The target is a receptor binding protein, or possibly one domain of it, and the binder is a 120-residue nanobody. The site on the target combines several strands with neighbouring loops and the end of the chain.

Target sequence: MRKNGWAFLELSWKSSASGSWESGNIGTIPVGYRPARNLRFQPIVQNAINHKWVKVDADGTLSYSNAGGAQDNSAFALYASWPLP

Starting nanobody: QVQLQESGGGLVQPGGSLRLSCAASGSIDSNTNFGWYRQDPGKGRELVALIEPGGGTNYAGSVKGRFTISRDNAKNTVYLEMSSLKPEDTAVYYCNARYVDRGRFSVGFWGQGTQVTVSS

Modelled complex:
């Protein structure tokens, strides 16, 4: 049985998107650290009522999205992990 | 897929020497930092040594002058030369690879560890 390692992400980002359902690109996770499938995480957001998602995609895209309701360009942070394929 | 494989641990007498190796397999970004950490049972993992892509190094105070980290980019391998070993150096030693995107995020992963035991 093969054992796979785990990737650990540390992220701190200030949103440039301030509207409901808007999104922004953070960067690209290099090959070798990427998940096998698209993942979604809930970060800690500076303004607690501003719900956001962090997206870590299998192609390496690292981005975030605002949820609905009132939003601003709040900072957010995430610690996350996933198994390497 | 990227994996880290440590080797070179073992049992050694006080004052002895060991060389740990950490071979990275698969594609790994050239801007990756490598490090050695160690962990006693029931305690947290502590930094031993770091090496940056450009060759800069940093050491824990308890190992300065006794341990040397180096990397061979052609082999994707990181080494820890340990000399003047003491019983206090007994631990599981873990290799770590970490990609840092300046001021945005970092992502890293760990090897499985290799045991170093220093006893008379």
């Amino acid at each position: 049985m093969r054992k796979n390692g785990w990737a650990f992400l540390e992220l701190s980002w200030k949103s440039s998107a301030s509207g409901s359902w808007e999104s922004g690109n953070i960067g690209t996770i290099p090959v070798g650290y990427r998940p096998a499938r698209n993942l979604r995480f809930q970060p800690i957001v500076q303004n607690a009522i501003n719900h956001k998602w962090v997206k870590v995609d299998a192609d390496g895209t690292l981005s975030y999205s605002n949820a609905g309701g009132a939003q601003d360009n709040s900072a957010f942070a995430l610690y996350a992990s996933w198994p390497l394929p | 897929q990227v994996q880290l494989q440590e080797s070179g641990g073992g049992l050694v007498q006080p004052g002895g020497s060991l060389r740990l190796s950490c071979a990275a397999s698969g594609s790994i970004d050239s801007n990756t930092n490598f490090g050695w950490y160690r962990q006693d049972p029931g305690k947290g993992r502590e930094l031993v040594a770091l090496i940056e892509p450009g060759g800069g190094t940093n050491y824990a105070g308890s190992v300065k002058g006794r341990f040397t980290i180096s990397r061979d980019n052609a082999k994707n391998t990181v080494y820890l030369e340990m000399s003047s070993l003491k019983p206090e150096d007994t631990a599981v030693y873990y290799c770590n690879a970490r990609y840092v995107d300046r001021g945005r995020f970092s992502v890293g992963f760990w090897g499985q560890g290799t045991q170093v035991t220093v006893s008379s």

Numbering is sequential along each chain and follows no antibody scheme. At the start, the nanobody's CDR3 loop pairs its backbone with the target strand bearing Phe8 and Glu10, while CDR1 meets target Pro30 and Tyr33. All structures and binding effects here are computed, so experiments could disagree. Each nanobody mutant is compared with the reference, the best design so far, and its mutations carry forward only if it becomes the new reference.

What does S106W do, given that Ser106 in CDR3 pairs its backbone with that of target Glu10?

Prediction: It is expected to hurt. Trp106 keeps the backbone bond, lies against target Phe8 and Glu10, and adds a hydrogen bond to Glu10. However, binder Arg98 loses its salt bridge to that glutamate, which may outweigh the gains.

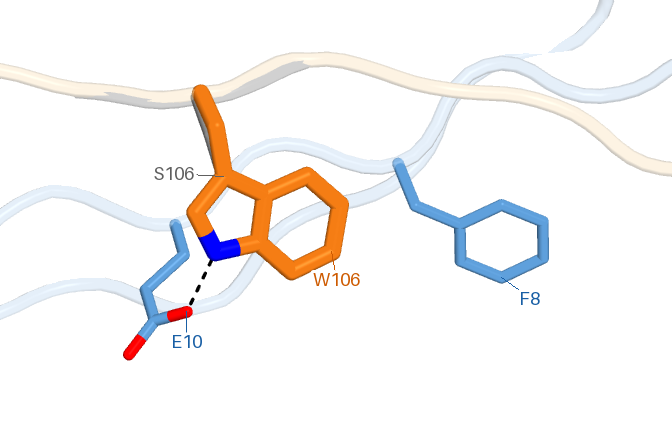
S106W beside target Phe8 and Glu10, with the old side chain gray, the new one orange and target residues blue. Dashes in these pictures mark polar contacts in a single prediction; the discussion ignores those that don't recur across predictions.

In CDR3, Arg98 forms that salt bridge and Arg104 rests on target Trp13. What happens with R98T and R104Y together?

Prediction: Predicted binding is far weaker, and no reliable placement emerges. Removing the charge pair is a plausible cause, though either mutation could contribute.

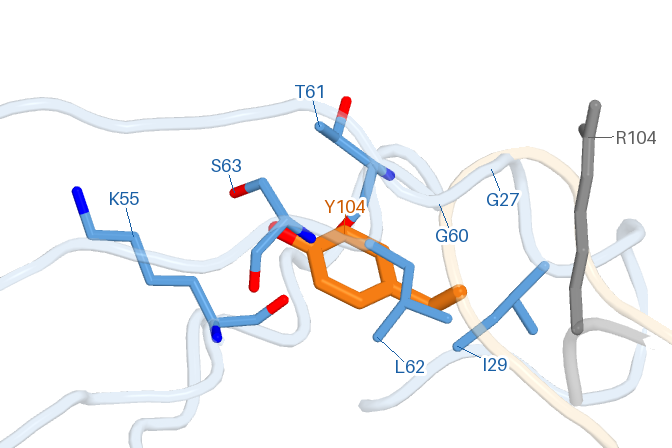
R104Y laid onto the earlier pose, near target Gly27, Ile29 and Leu62.

How does T32Y fare in CDR1, where Thr32 hydrogen-bonds to target Tyr33?

Prediction: Predicted affinity decreases. Tyr32 trades the hydrogen bond for packing against Tyr33. Some contacts appear elsewhere, but binder Asp29 leaves target Pro30, binder Tyr99 leaves Tyr33, and the salt bridge breaks. The larger ring may be displacing its neighbours.

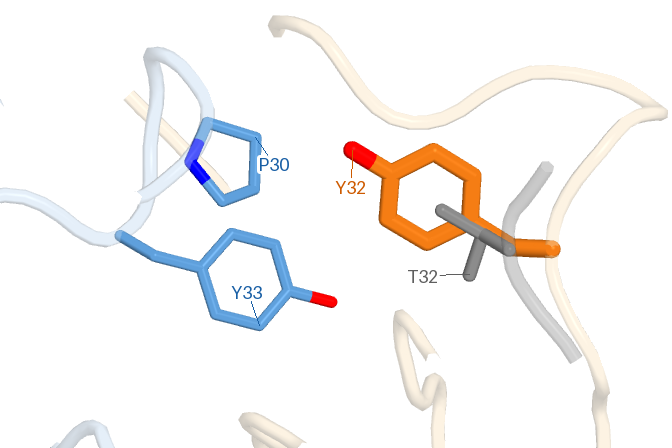
T32Y with target Pro30 and Tyr33.

Tyr99 in CDR3 lies against target Pro30 and Tyr33. What follows from Y99D?

Prediction: It is predicted to be very harmful, leaving the binding position uncertain. A short, charged aspartate is probably a poor partner for two rings, especially if it must shed water to reach them.

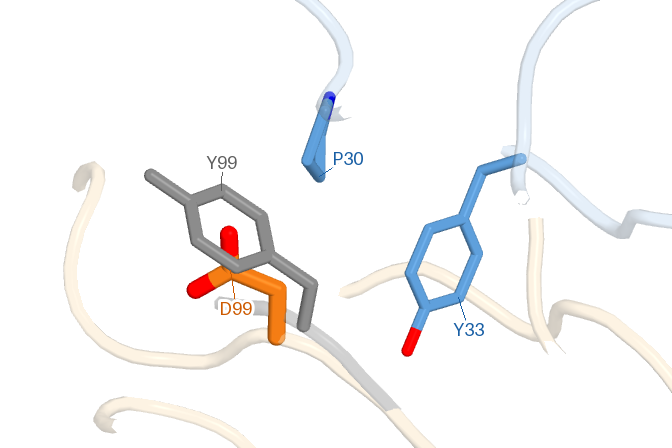
Y99D laid onto the earlier pose, with target Pro30 and Tyr33.

What about D29L with V107Q, when Asp29 in CDR1 touches target Pro30 and Val107 in CDR3 meets target Tyr33 and Trp82?

Prediction: Predicted affinity is much lower, with no dependable arrangement of the complex. A polar glutamine may sit badly among those aromatic residues, but its effect cannot be separated from the leucine's.

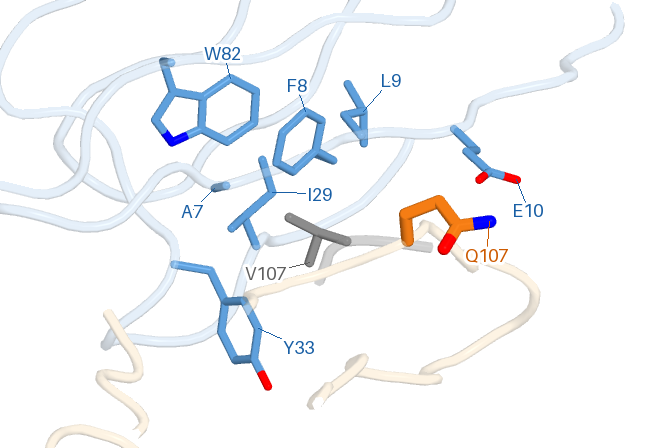
V107Q laid onto the earlier pose, near target Leu9, Ile29, Tyr33 and Trp82.

Ala97, at the start of CDR3, only grazes target Tyr33. What does A97F do?

Prediction: It is predicted to be harmless, with no real gain. Phe97 makes equally little contact with Tyr33, so the extra bulk apparently finds no useful surface.

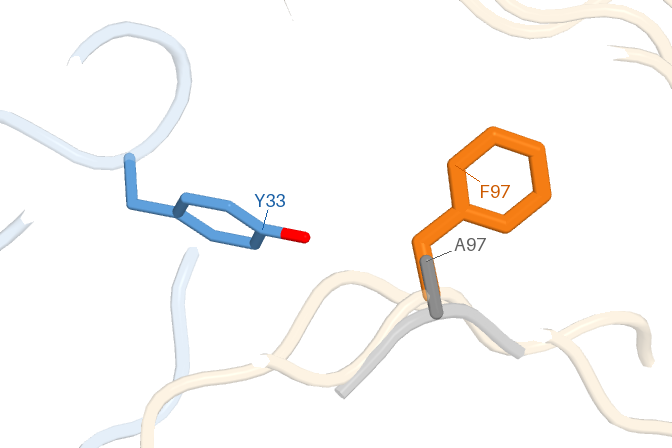
A97F beside target Tyr33.

Phe109 in CDR3 sits against target Tyr33 and Leu84. How does F109T compare?

Prediction: Predicted binding is stronger, and this mutant becomes the reference. Thr109 gives up Leu84 but stays against Tyr33 and hydrogen-bonds to the backbone of target Trp6. Binder Ser27 also gains contact with target Val31, while binder Tyr99 loses Tyr33. A small polar residue may suit this spot because it can engage the strand's backbone.

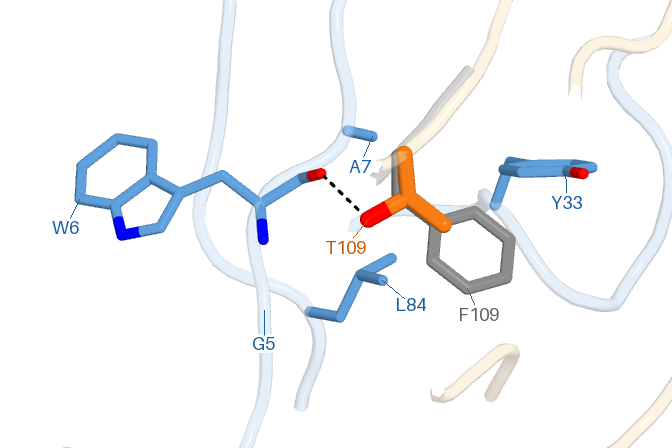
F109T with target Trp6, Tyr33 and Leu84.

Binder Arg104 now touches target Trp13 and Ile26 and hydrogen-bonds to the Ile26 backbone. What is the effect of R104K?

Prediction: Predicted affinity decreases sharply, and the nanobody cannot be placed with confidence. Lysine keeps the charge, so arginine's flat, hydrogen-bonding tip may be what matters in this design.

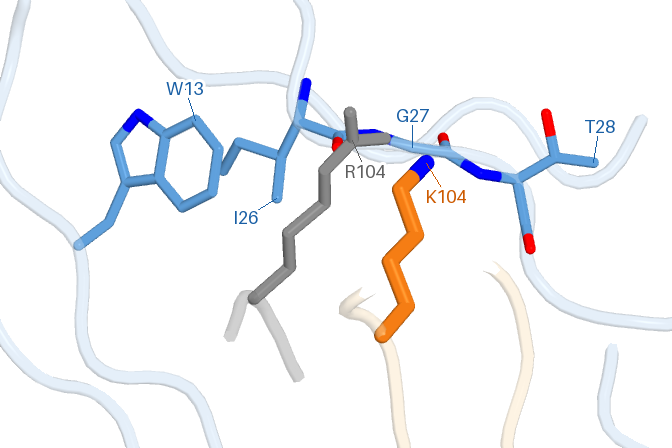
R104K laid onto the earlier pose, with target Trp13, Ile26, Gly27 and Thr28.

What comes of Y99R plus V107L, where binder Tyr99 contacts target Pro30 and binder Val107 contacts target Leu9, Tyr33 and Trp82?

Prediction: The pair is expected to hurt greatly. No trustworthy structure results. Losing the ring over Pro30 and crowding the valine's space are both possible reasons.

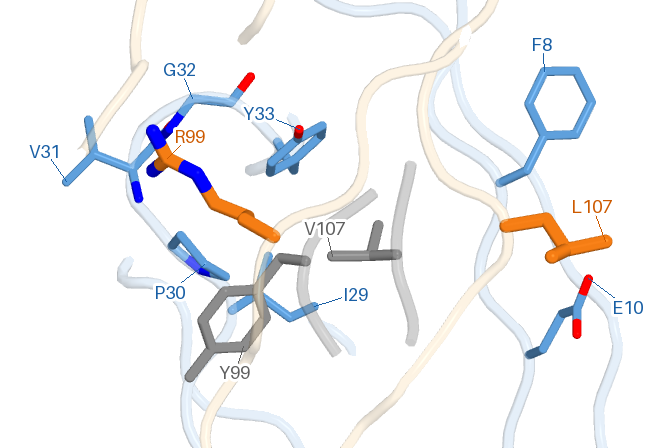
V107L and Y99R laid onto the earlier pose, near target Phe8, Ile29, Pro30 and Tyr33.

Binder Arg104 engages target Trp13 and Ile26, and Gly108 in CDR3 pairs its backbone with target Phe8. What if R104K comes with G108F?

Prediction: Predicted affinity is higher, and both mutations enter the reference. Phe108 keeps the backbone bond and lays its ring against target Phe8 and Glu10. Lys104 touches Trp13 and pairs its backbone with target Ser12, while the backbone of binder Ala97 bonds to target Tyr33. Since R104K alone fares so poorly, G108F makes the difference, perhaps by steadying the strand pairing.

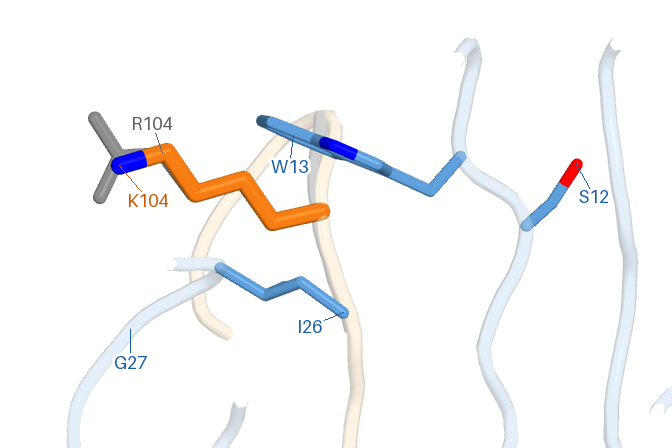
R104K with target Ser12, Trp13, Ile26 and Gly27.

Binder Ser106 now holds target Glu10 through backbone pairing and a further hydrogen bond. What does S106T do?

Prediction: Predicted binding is far weaker, with no well-defined complex. Threonine retains a hydroxyl, but its extra methyl may not fit here. There are no reliable contacts to confirm this.

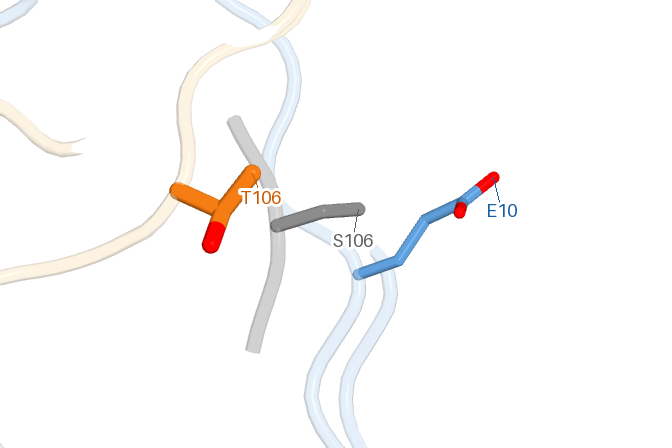
S106T laid onto the earlier pose, beside target Glu10.

Asp101 in CDR3 has no consistent contact with the target. How does D101W fare?

Prediction: Predicted affinity is about the same, so the reference stands. Trp101 reaches target Trp13, while binder Phe105 gains target Ile26 and loses Gly27 and Ile29. These changes may cancel out.

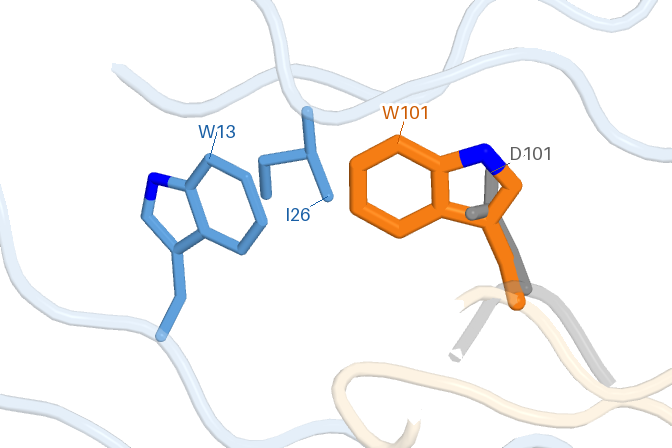
D101W with target Trp13 and Ile26.

Asn58 in CDR2 makes no lasting target contact, whereas Phe105 in CDR3 nestles among target Leu9, Leu11, Gly27, Ile29 and Leu62. What happens with N58D and F105W?

Prediction: Together they are predicted to be very harmful. The nanobody shifts, leaving Trp105 just brushing target Trp13 and Asp58 just brushing target Ile49. The hydrogen bonds from binder Ala97 and Lys104 disappear. Leaving the hydrophobic patch probably explains the loss, but neither mutation can be singled out.

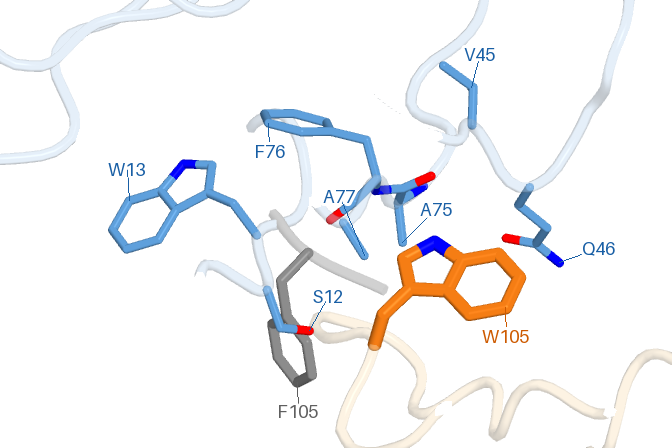
F105W with the old binder laid onto the new pose, near target Ser12, Trp13, Val45 and Phe76.

What about D101W with F105W, changing the unengaged binder Asp101 along with Phe105 on that same hydrophobic patch?

Prediction: Predicted affinity increases, and both mutations join the reference. Trp101 rests on target Trp13. Trp105 keeps all the phenylalanine's partners and adds target Trp13, Ile26 and Thr28. D101W alone changes little, so F105W supplies the gain in this setting, likely by covering the patch more fully. Its poor showing alongside N58D suggests that the benefit depends on the surrounding sequence.

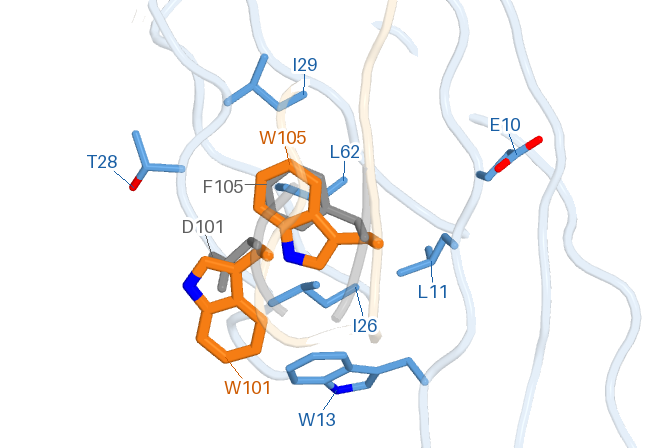
F105W and D101W with target Leu11, Trp13, Ile26, Thr28, Ile29 and Leu62.

Binder Trp105 now spans that patch, and binder Phe108 touches target Phe8, Glu10 and Tyr79. What do W105F and F108S do?

Prediction: Predicted binding is weaker. Phe105 covers less of the patch, and Ser108 retains only the backbone bond to Phe8. Binder Val107 exchanges target Leu9 and Ile29 for Trp82. Reduced packing at either mutated position could be responsible.

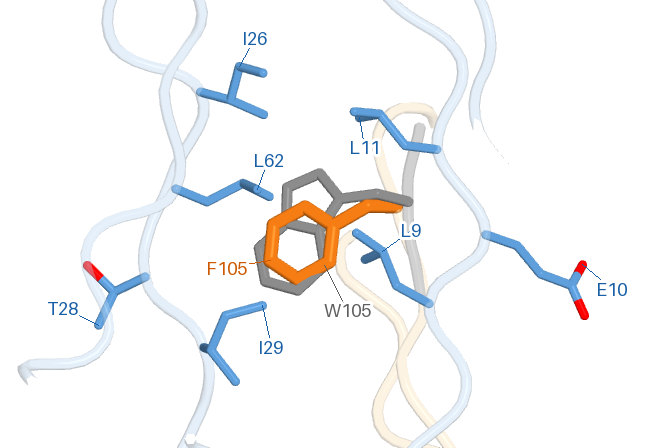
W105F with target Leu9, Leu11, Ile26, Ile29 and Leu62.

How do T32I and W105G fare, with binder Thr32 only skimming target Tyr33 and binder Trp105 covering the patch around target Leu9 and Leu11?

Prediction: They are expected to hurt. Ile32 settles against Tyr33, but Gly105 scarcely reaches target Glu10 and Leu11, and binder Val107 loses target Leu9 and Ile29. Binder Trp101 picks up target Leu9 and Thr28, which may partly compensate for the missing ring.

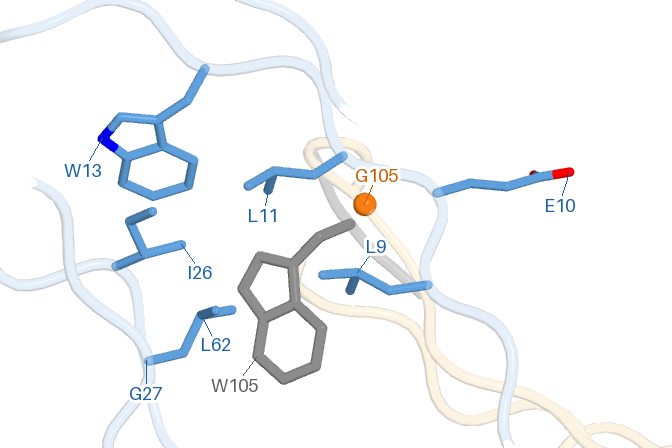
W105G with target Leu9, Leu11, Trp13, Ile26 and Leu62.

Binder Tyr99 still lies on target Pro30. What does Y99R do by itself?

Prediction: Predicted affinity is lower. Arg99 keeps contact with Pro30, and binder Trp101 joins it there, but the backbone of binder Ala97 loses its bond to target Tyr33. Tyrosine's rigid ring may support this part of CDR3 better than a flexible, charged chain does.

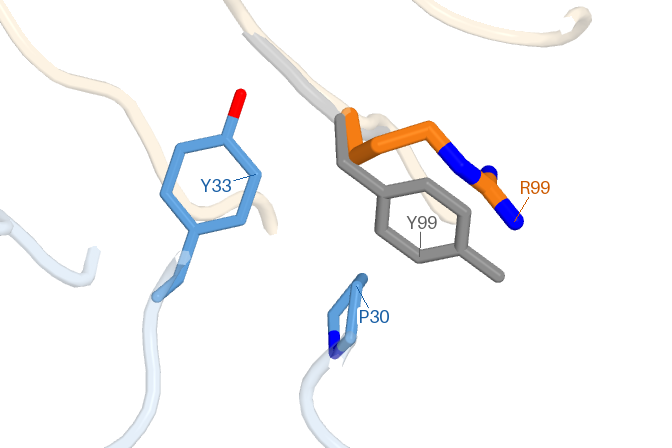
Y99R with target Pro30 and Tyr33.

Ser27 in CDR1 touches target Val31, and binder Phe108 covers target Phe8, Glu10 and Tyr79. What results from S27E with F108Y?

Prediction: Predicted binding is essentially unchanged, and neither mutation is kept. Glu27 still meets Val31. Tyr108 preserves the backbone bond and the packing against Phe8 and Glu10, gaining a hydrogen bond to Glu10 while losing Tyr79, possibly an even trade.

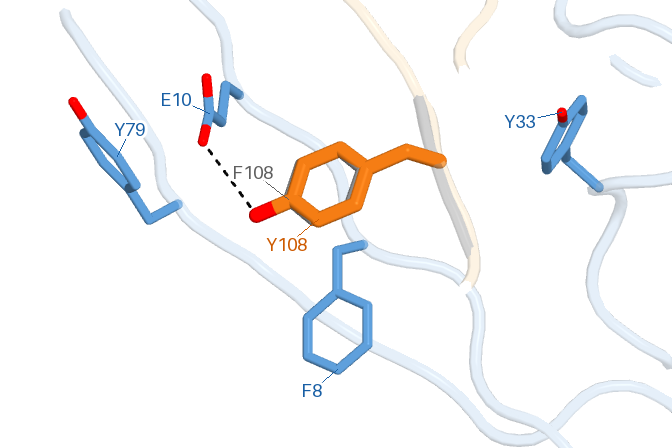
F108Y with target Phe8, Glu10, Tyr33 and Tyr79.

What does S27I do, given that binder Ser27 rests against target Val31?

Prediction: It is predicted to be harmless but brings no advantage. Ile27 has the same partner, suggesting that this contact is fairly indifferent to the side chain.

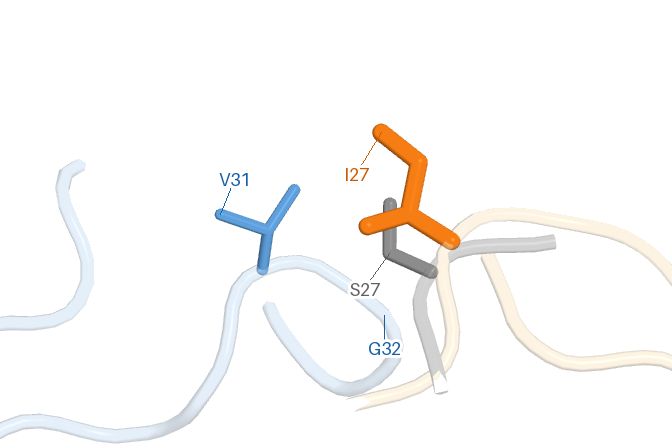
S27I with target Val31 and Gly32.

Which design comes out best overall?

It is the one carrying D101W, R104K, F105W, G108F and F109T, all in CDR3. Its predicted binding is far stronger than the starting nanobody's, and its interface is modelled with confidence.

Final nanobody: QVQLQESGGGLVQPGGSLRLSCAASGSIDSNTNFGWYRQDPGKGRELVALIEPGGGTNYAGSVKGRFTISRDNAKNTVYLEMSSLKPEDTAVYYCNARYVWRGKWSVFTWGQGTQVTVSS

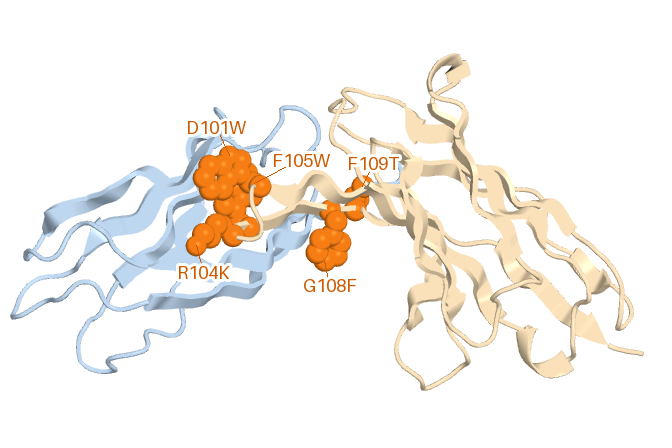
The whole final complex, with the target pale blue, the binder pale orange and the side chains that differ from the start as orange spheres.

What does this target want from a binder?

The predictions favor a CDR3 that runs alongside the target strand, with binder positions 104, 106 and 108 pairing their backbones with target Ser12, Glu10 and Phe8. Aromatic side chains build on that pairing: phenylalanine or perhaps tyrosine at 108 over target Phe8 and Glu10, and tryptophan at 105, accompanied by Trp101, on the patch around target Leu9, Leu11 and Trp13. At binder position 109 they prefer a small, hydrogen-bonding threonine to phenylalanine.

They also favor keeping binder Tyr99 on target Pro30 and a small serine at 106. Binder Arg98 opposite target Glu10 and a compact, hydrophobic Val107 look worth keeping too, although each is changed only alongside another mutation. Binder positions 27 and 97 tolerate the substitutions tried without benefiting from them. The changes to avoid, on these predictions, are a charge at 99, a larger residue at 106, tyrosine at 32, lysine at 104 without the ring at 108, and probably smaller side chains at 105 and 108.